User: What surface does this nanobody cover on its target, a TusA family sulfurtransferase?

Target: MSHADWEDVVDSPEELDDETAESLLEGAAAVQDMTGEVCPYPQIEAKKAIQRLESGDLLVQETDHVPSTENVPKSVEGEAEAQVWRSGDGLYRIFLRKA

Starting nanobody: QVQLVETGGGLVQPGGSLRLSCTASGFTFDILYERWVRQAPGKGLEWLSGIYVKNGYKTYADSVKGRFTISRDNAKNTLYLQMNSLQPDDTAVYFCAALVILGEEPKGLILVRKYWGQGTQVTVSS

Backbone model:
């Protein structure tokens, strides 16, 4: 019960199944297209976008850059909670919920 | 004002087929994502299928894979759900929903909002 939560926080963002990800997507307030971008731009833009949203809002960043799935969540630690979806369309979707 | 209108519901016998339609209108920009959701009597909402409008990527819940097919006519802004091999437990109100683009900010940030249709009743019964 308690130890699964610890591993999700420490090692990597939680990877979502399709049904859970689709359910979360319905509550999105913003979508951010970062396909074709590499560090540090996805991190910078995620931080800027999160600062413009209200507490509880969901930002969905789309990326084809695999390192972003770890680096973007790290860059907003303390400001947003992150979950990652490896969608079947060749993209990753990083769900960032502002604290 | 944004509107989503579902049609095509009705009464069908077990094993039968129906095609639902959802026509979207009243938006200024575009639709990012559309989906079908249902609510059976006394139950919560169940996501069924979605489509990403830009790239045409489609997703399905395990419960409907192989029986239901989502498709879209982009010129008419009309979403479809072809439902085959219907069974009594498919009885529900079927809703379409869309993430509609409200505006675009610098650096690819797109503000969105979810809209729902009124729903259409599907009843599968002998």
């Amino acid at each position: 019960m308690s130890h699964a939560d610890w591993e999700d926080v420490v090692d990597s963002p939680e990877e979502l199944d399709d049904e859970t990800a689709e359910s979360l997507l319905e509550g999105a307030a913003a979508v951010q297209d970062m396909t074709g971008e590499v560090c540090p731009y996805p991190q910078i833009e995620a931080k800027k976008a999160i600062q413009r949203l209200e507490s509880g809002d969901l930002l969905v960043q789309e990326t084809d850059h695999v390192p972003s799935t770890e680096n973007v969540p790290k860059s907003v630690e303390g400001e947003a909670e992150a979950q990652v979806w490896r969608s079947g369309d060749g993209l990753y979707r990083i769900f960032l919920r502002k604290a | 004002q944004v509107q989503l209108v579902e049609t095509g519901g009705g009464l069908v016998q077990p094993g039968g087929s129906l095609r639902l339609s959802c026509t979207a209108s009243g938006f200024t920009f575009d639709i990012l994502y559309e989906r079908w959701v249902r609510q059976a009597p006394g139950k919560g909402l169940e996501w069924l299928s979605g489509i990403y409008v830009k790239n045409g990527y489609k997703t399905y819940a395990d419960s409907v894979k192989g029986r239901f097919t989502i498709s879209r006519d982009n010129a008419k802004n009309t979403l479809y759900l072809q439902m085959n091999s219907l069974q009594p437990d498919d009885t529900a109100v079927y809703f379409c929903a869309a993430l509609v683009i409200l505006g675009e900010e610098p650096k690819g940030l797109i503000l969105v909002r979810k809209y729902w249709g009124q729903g259409t009743q599907v009843t599968v019964s002998s």

Expert: It covers an acidic helix bearing target E19, E22 and E26, the loop and strand from A28 to D33, and patches around R52 and W85 to R93. Numbering is sequential along each chain, not an antibody scheme. All structures and binding effects here are computed, not measured.

User: Characterise the effect of E to D at position 105.

Expert: Predicted binding is essentially unaltered, so the start remains the baseline, the design to beat. This CDR3 residue forms a salt bridge with target R52, and the shorter aspartate still reaches it.

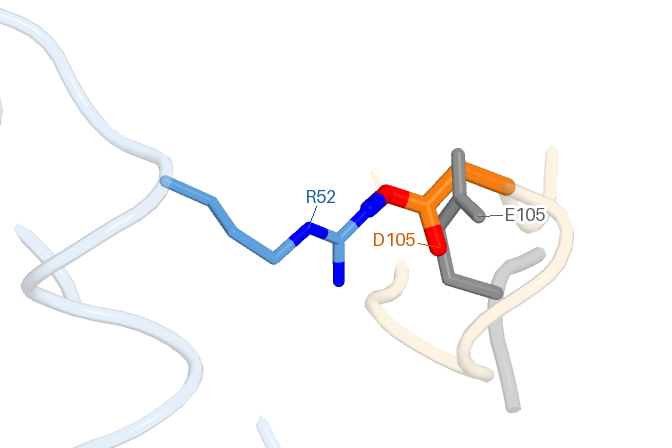
E to D at position 105 beside target R52, with the old side chain gray, the new one orange and the target blue. Throughout, dashed lines are the polar contacts of just the one model drawn; the text goes by what most predictions agree on, which may be fewer bonds.

User: Does I to S at position 110 leave the target bound more firmly?

Expert: Yes, more firmly in the prediction, and this variant becomes the baseline. Both residues make a backbone hydrogen bond from CDR3 to target V31, so the local contact doesn't explain the gain. Elsewhere, binder R35 and K54 gain salt bridges to target E22 and D33 respectively, while some CDR2 contacts with target G88 and D89 disappear.

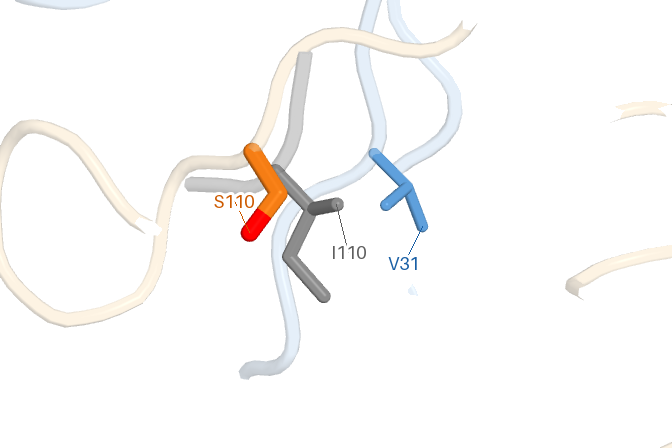
I to S at position 110, beside target V31.

User: Would G to L at position 108 be a gain or a loss?

Expert: Neither, as modelled, and the baseline stays. The CDR3 glycine pairs its backbone with that of target D33. Leucine gives up that hydrogen bond and only grazes target Q32 and E45, while binder E105 loses its salt bridge. Both links appear dispensable in this setting.

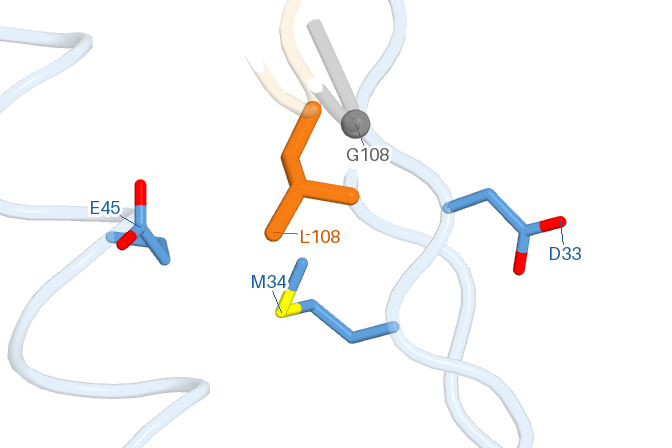
G to L at position 108, with target D33, M34 and E45.

User: Verdict on V to W at position 112?

Expert: Strongly detrimental to predicted binding, so valine stays. This CDR3 valine nestles against target A28, A29, A30 and V31 and makes a backbone hydrogen bond to A29. The tryptophan variant cannot be placed reliably on the target, plausibly because the ring is too large for so close a fit.

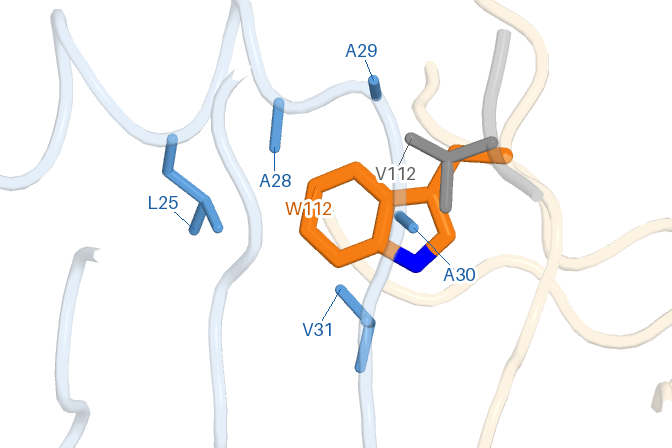
V to W at position 112, with target L25 and A28 to V31.

User: State how Y to E at position 52 alters the interaction.

Expert: It leaves the computed strength about the same and is not kept. The CDR2 tyrosine lies against target L25, W85 and R93 and hydrogen bonds to E62 and R93. Glutamate forms a salt bridge with target R93 but sits near the acidic E62 and D89, so attraction and repulsion may cancel.

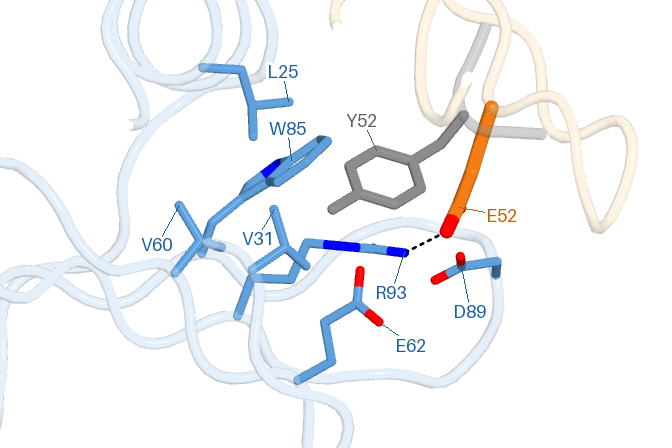
Y to E at position 52, with target L25, E62, W85, D89 and R93.

User: What effect does G to H at position 108 have?

Expert: Binding is predicted to be unaltered, so glycine stays. Histidine retains the backbone pairing with target D33, adds a hydrogen bond to that backbone and touches target M34. Binder E105 loses its salt bridge, and the added contacts bring no net advantage.

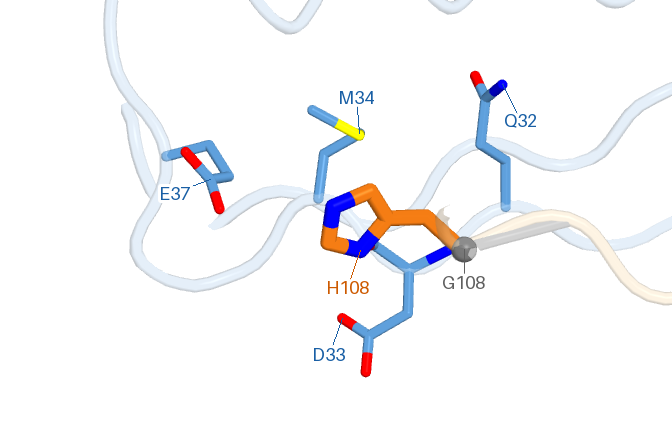
G to H at position 108, with target Q32, D33, M34 and E37.

User: Is the target held more firmly with V to M at position 112?

Expert: No, less firmly by prediction, and the baseline stands. Methionine keeps valine's contacts with target A28 to V31, but binder N55 and Y57 lose contacts with target S87, L91 and D18. The longer side chain may shift how the whole nanobody sits.

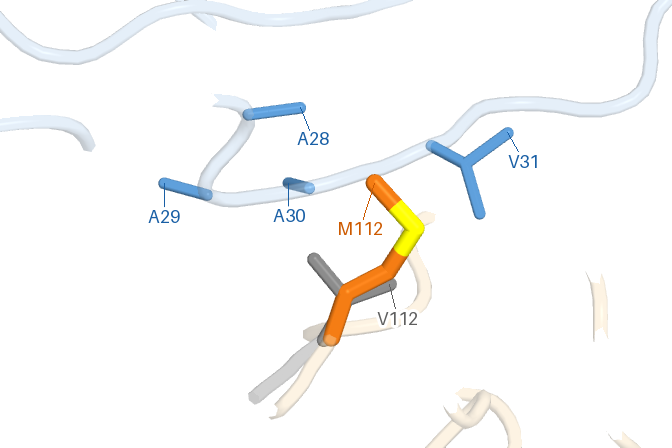
V to M at position 112, with target A28 to V31.

User: Is L to Q at position 109 a gain or a loss?

Expert: A predicted loss, so it is dropped. The CDR3 leucine rests against target A49 and R52. Glutamine still touches A49 and hydrogen bonds to R52, but binder E105 loses its bridge to that arginine and binder V112 loses contact with target A28. The new hydrogen bond apparently fails to make up for what leucine provides.

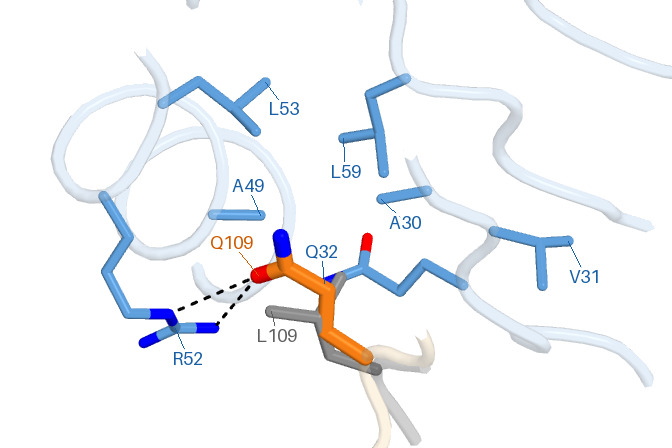
L to Q at position 109, with target Q32, A49, R52 and their neighbours.

User: And the verdict on L to I at position 109?

Expert: Neutral in the prediction, leaving the baseline as it is. Isoleucine leans on target A30 and Q32 instead of A49 and R52. The salt bridge from binder E105 and the backbone bond from binder G108 are lost, perhaps offset by the new packing.

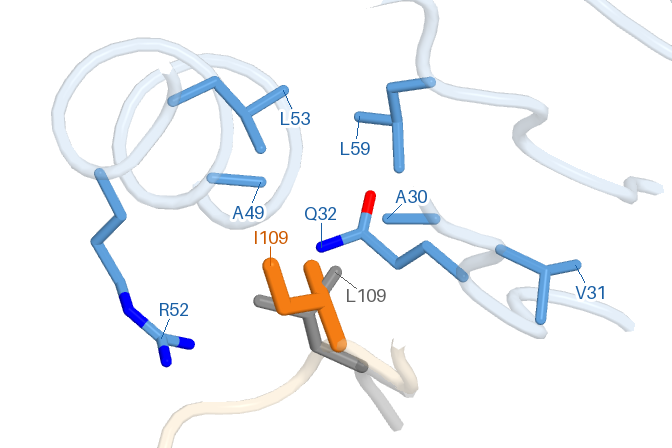
L to I at position 109, with target A30, Q32, A49 and R52.

User: How does L to R at position 99 alter the interaction?

Expert: The predicted interaction is greatly diminished, and leucine stays. At the base of CDR3, it makes a hydrophobic contact with target L25. No reliable arrangement emerges with arginine. A long, charged side chain probably suits this nonpolar spot poorly, despite the acidic residues nearby.

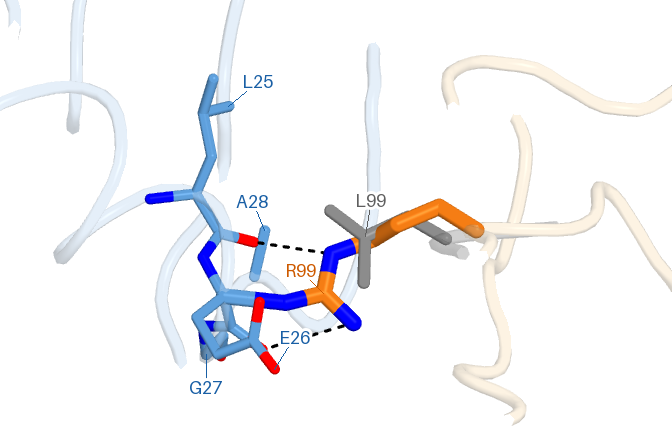
L to R at position 99, with target L25 to A28.

User: Characterise the effect of L to E at position 109.

Expert: Modelled binding is about unaltered, so the replacement is not kept. Glutamate contacts target Q32 and A49 and forms a salt bridge with target R52 as binder E105 loses its own. That charge pairing may explain why it fares better than glutamine.

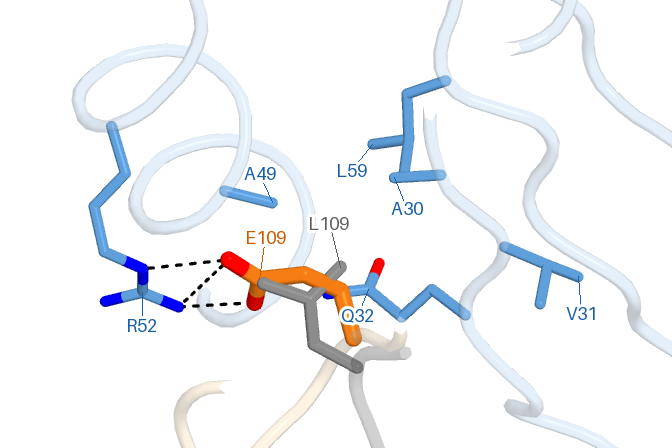
L to E at position 109, with target Q32, A49 and R52.

User: Does Y to N at position 52 give a firmer hold than the baseline?

Expert: Yes, a firmer hold is predicted, and N52 joins S110 in the baseline. Asparagine gives up the ring's contacts and only brushes target D89 and R93. Meanwhile binder Y33, in CDR1, leaves target E22 and takes over the hydrogen bonds to target E62 and R93. The smaller residue may help by making room for it.

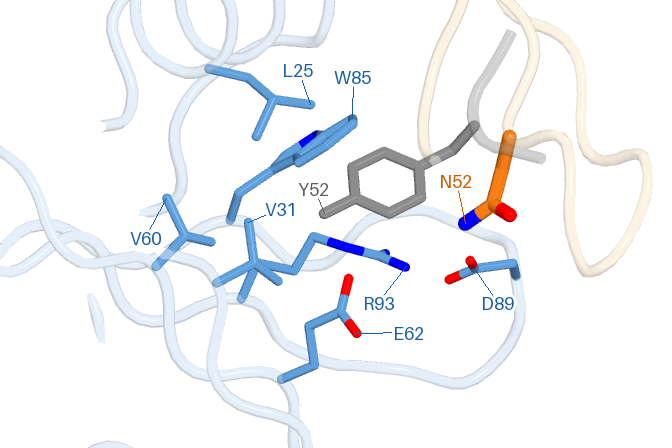
Y to N at position 52, with target L25, E62, W85, D89 and R93.

User: On this baseline, would E to D at position 105 be a gain or a loss?

Expert: A computed loss, so glutamate stays. It lies against target R52 and forms a salt bridge there, whereas aspartate now finds no lasting contact. Binder K107 also comes near the like-charged target K48. The same replacement is neutral in the starting design, suggesting that the reach needed depends on the rest of the interface.

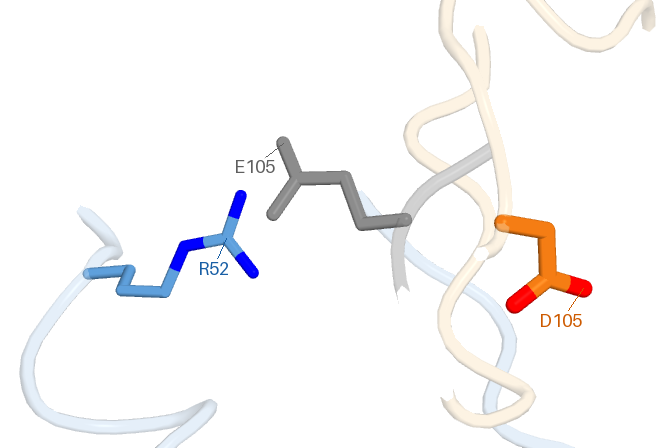
E to D at position 105, beside target R52.

User: Verdict on V to I at position 112?

Expert: Strongly detrimental, as predicted, and not carried forward. Isoleucine keeps the same contacts with target A28 to V31, yet binder Y33 loses its hydrogen bonds to target E62 and R93. One extra carbon may displace the binder, though the local contacts don't explain so large an effect.

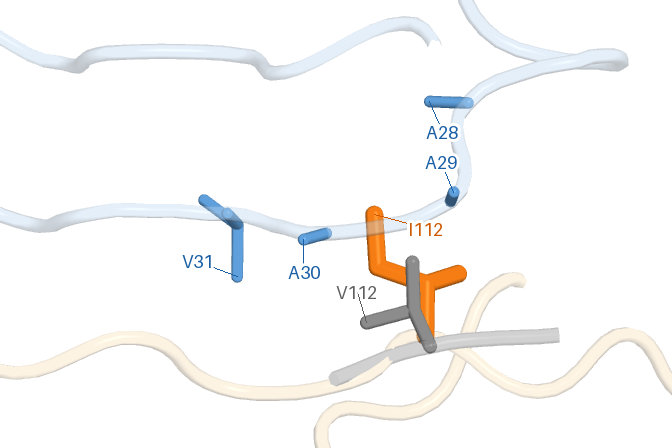
V to I at position 112, with target A28 to V31.

User: State how K to N at position 114 alters the interaction.

Expert: The modelled interaction is enhanced, and this variant becomes the baseline. The CDR3 residue still touches target E26, although the salt bridge goes. Binder Y33, W47 and Y57 gain contacts with target R93, D18 and S87 respectively, while binder L99 leaves target L25. A shorter side chain may let the nanobody settle better overall.

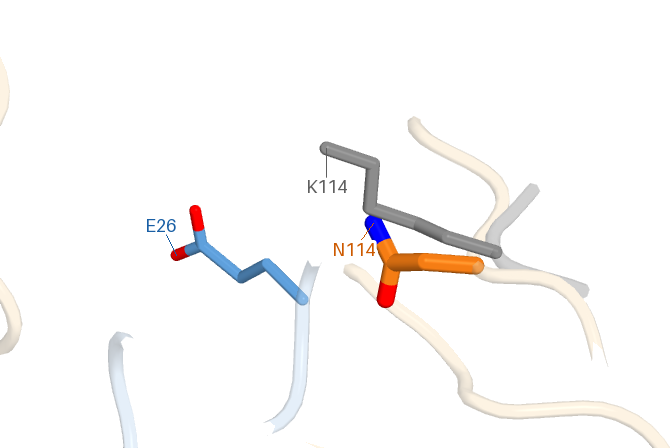
K to N at position 114, beside target E26.

User: What does R to L at position 113 do to binding?

Expert: Predicted binding suffers greatly, so arginine stays. This CDR3 arginine only skims target A28, and leucine makes no persistent contact. Binder Y33 loses its packing against target R93, and binder N114 against target E26. Arginine may support the loop's shape, but its direct contacts don't account for the size of the loss.

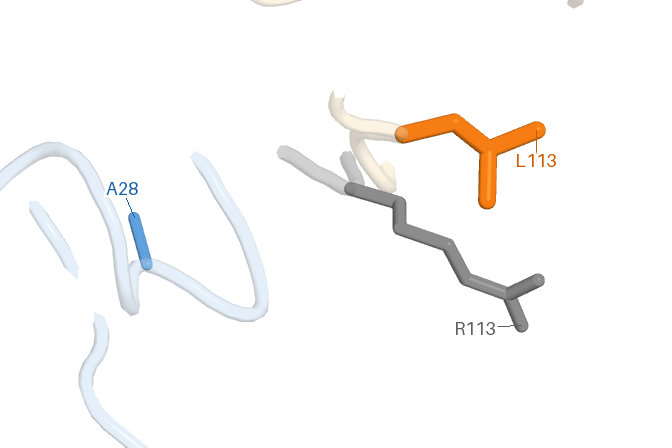
R to L at position 113, beside target A28.

User: Does N to R at position 114 leave the target bound more firmly?

Expert: No, less firmly in the prediction, and asparagine stays. Arginine touches target E26 without forming a salt bridge, and the contacts that binder Y33, W47 and Y57 gain with asparagine disappear. This fits the idea that long, positive side chains here hinder seating elsewhere.

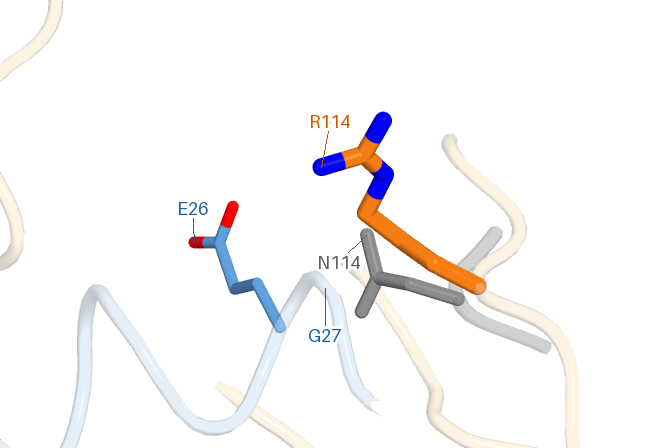
N to R at position 114, with target E26 and G27.

User: Which design comes out best overall?

Expert: The one combining I to S at position 110, Y to N at position 52 and K to N at position 114. It is predicted to bind far better than the start, and its interface is modelled with confidence.

Its sequence is: QVQLVETGGGLVQPGGSLRLSCTASGFTFDILYERWVRQAPGKGLEWLSGINVKNGYKTYADSVKGRFTISRDNAKNTLYLQMNSLQPDDTAVYFCAALVILGEEPKGLSLVRNYWGQGTQVTVSS

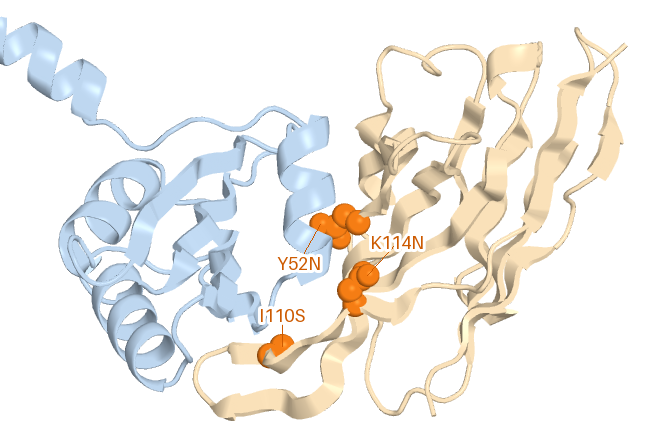
The whole final complex, with the target pale blue, the binder pale orange and the side chains that differ from the start as orange spheres.

User: What does this target want from a binder?

Expert: The predictions favor a CDR3 whose backbone pairs with target D33, V31 and A29 through binder positions 108, 110 and 112. Valine beats every larger residue tried at 112, serine beats isoleucine at 110, and 108 tolerates leucine or histidine. Near target R52, binder 105 is safest as glutamate, while 109 accepts leucine, isoleucine or glutamate but fares worse with glutamine.

They also favor compact, polar asparagines at binder 52 and 114, with binder Y33 reaching target E62 and R93. Binder R35, W47 and T59 cover the acidic helix, and N55 and Y57 meet the target's S87 to D89 loop, though no variant tests these positions or Y33 directly.

The changes to avoid are extra bulk at binder 112, arginine in place of L99 or N114, and leucine in place of R113. Across these predictions, how a side chain lets the whole binder sit seems to matter more than the contacts it adds itself.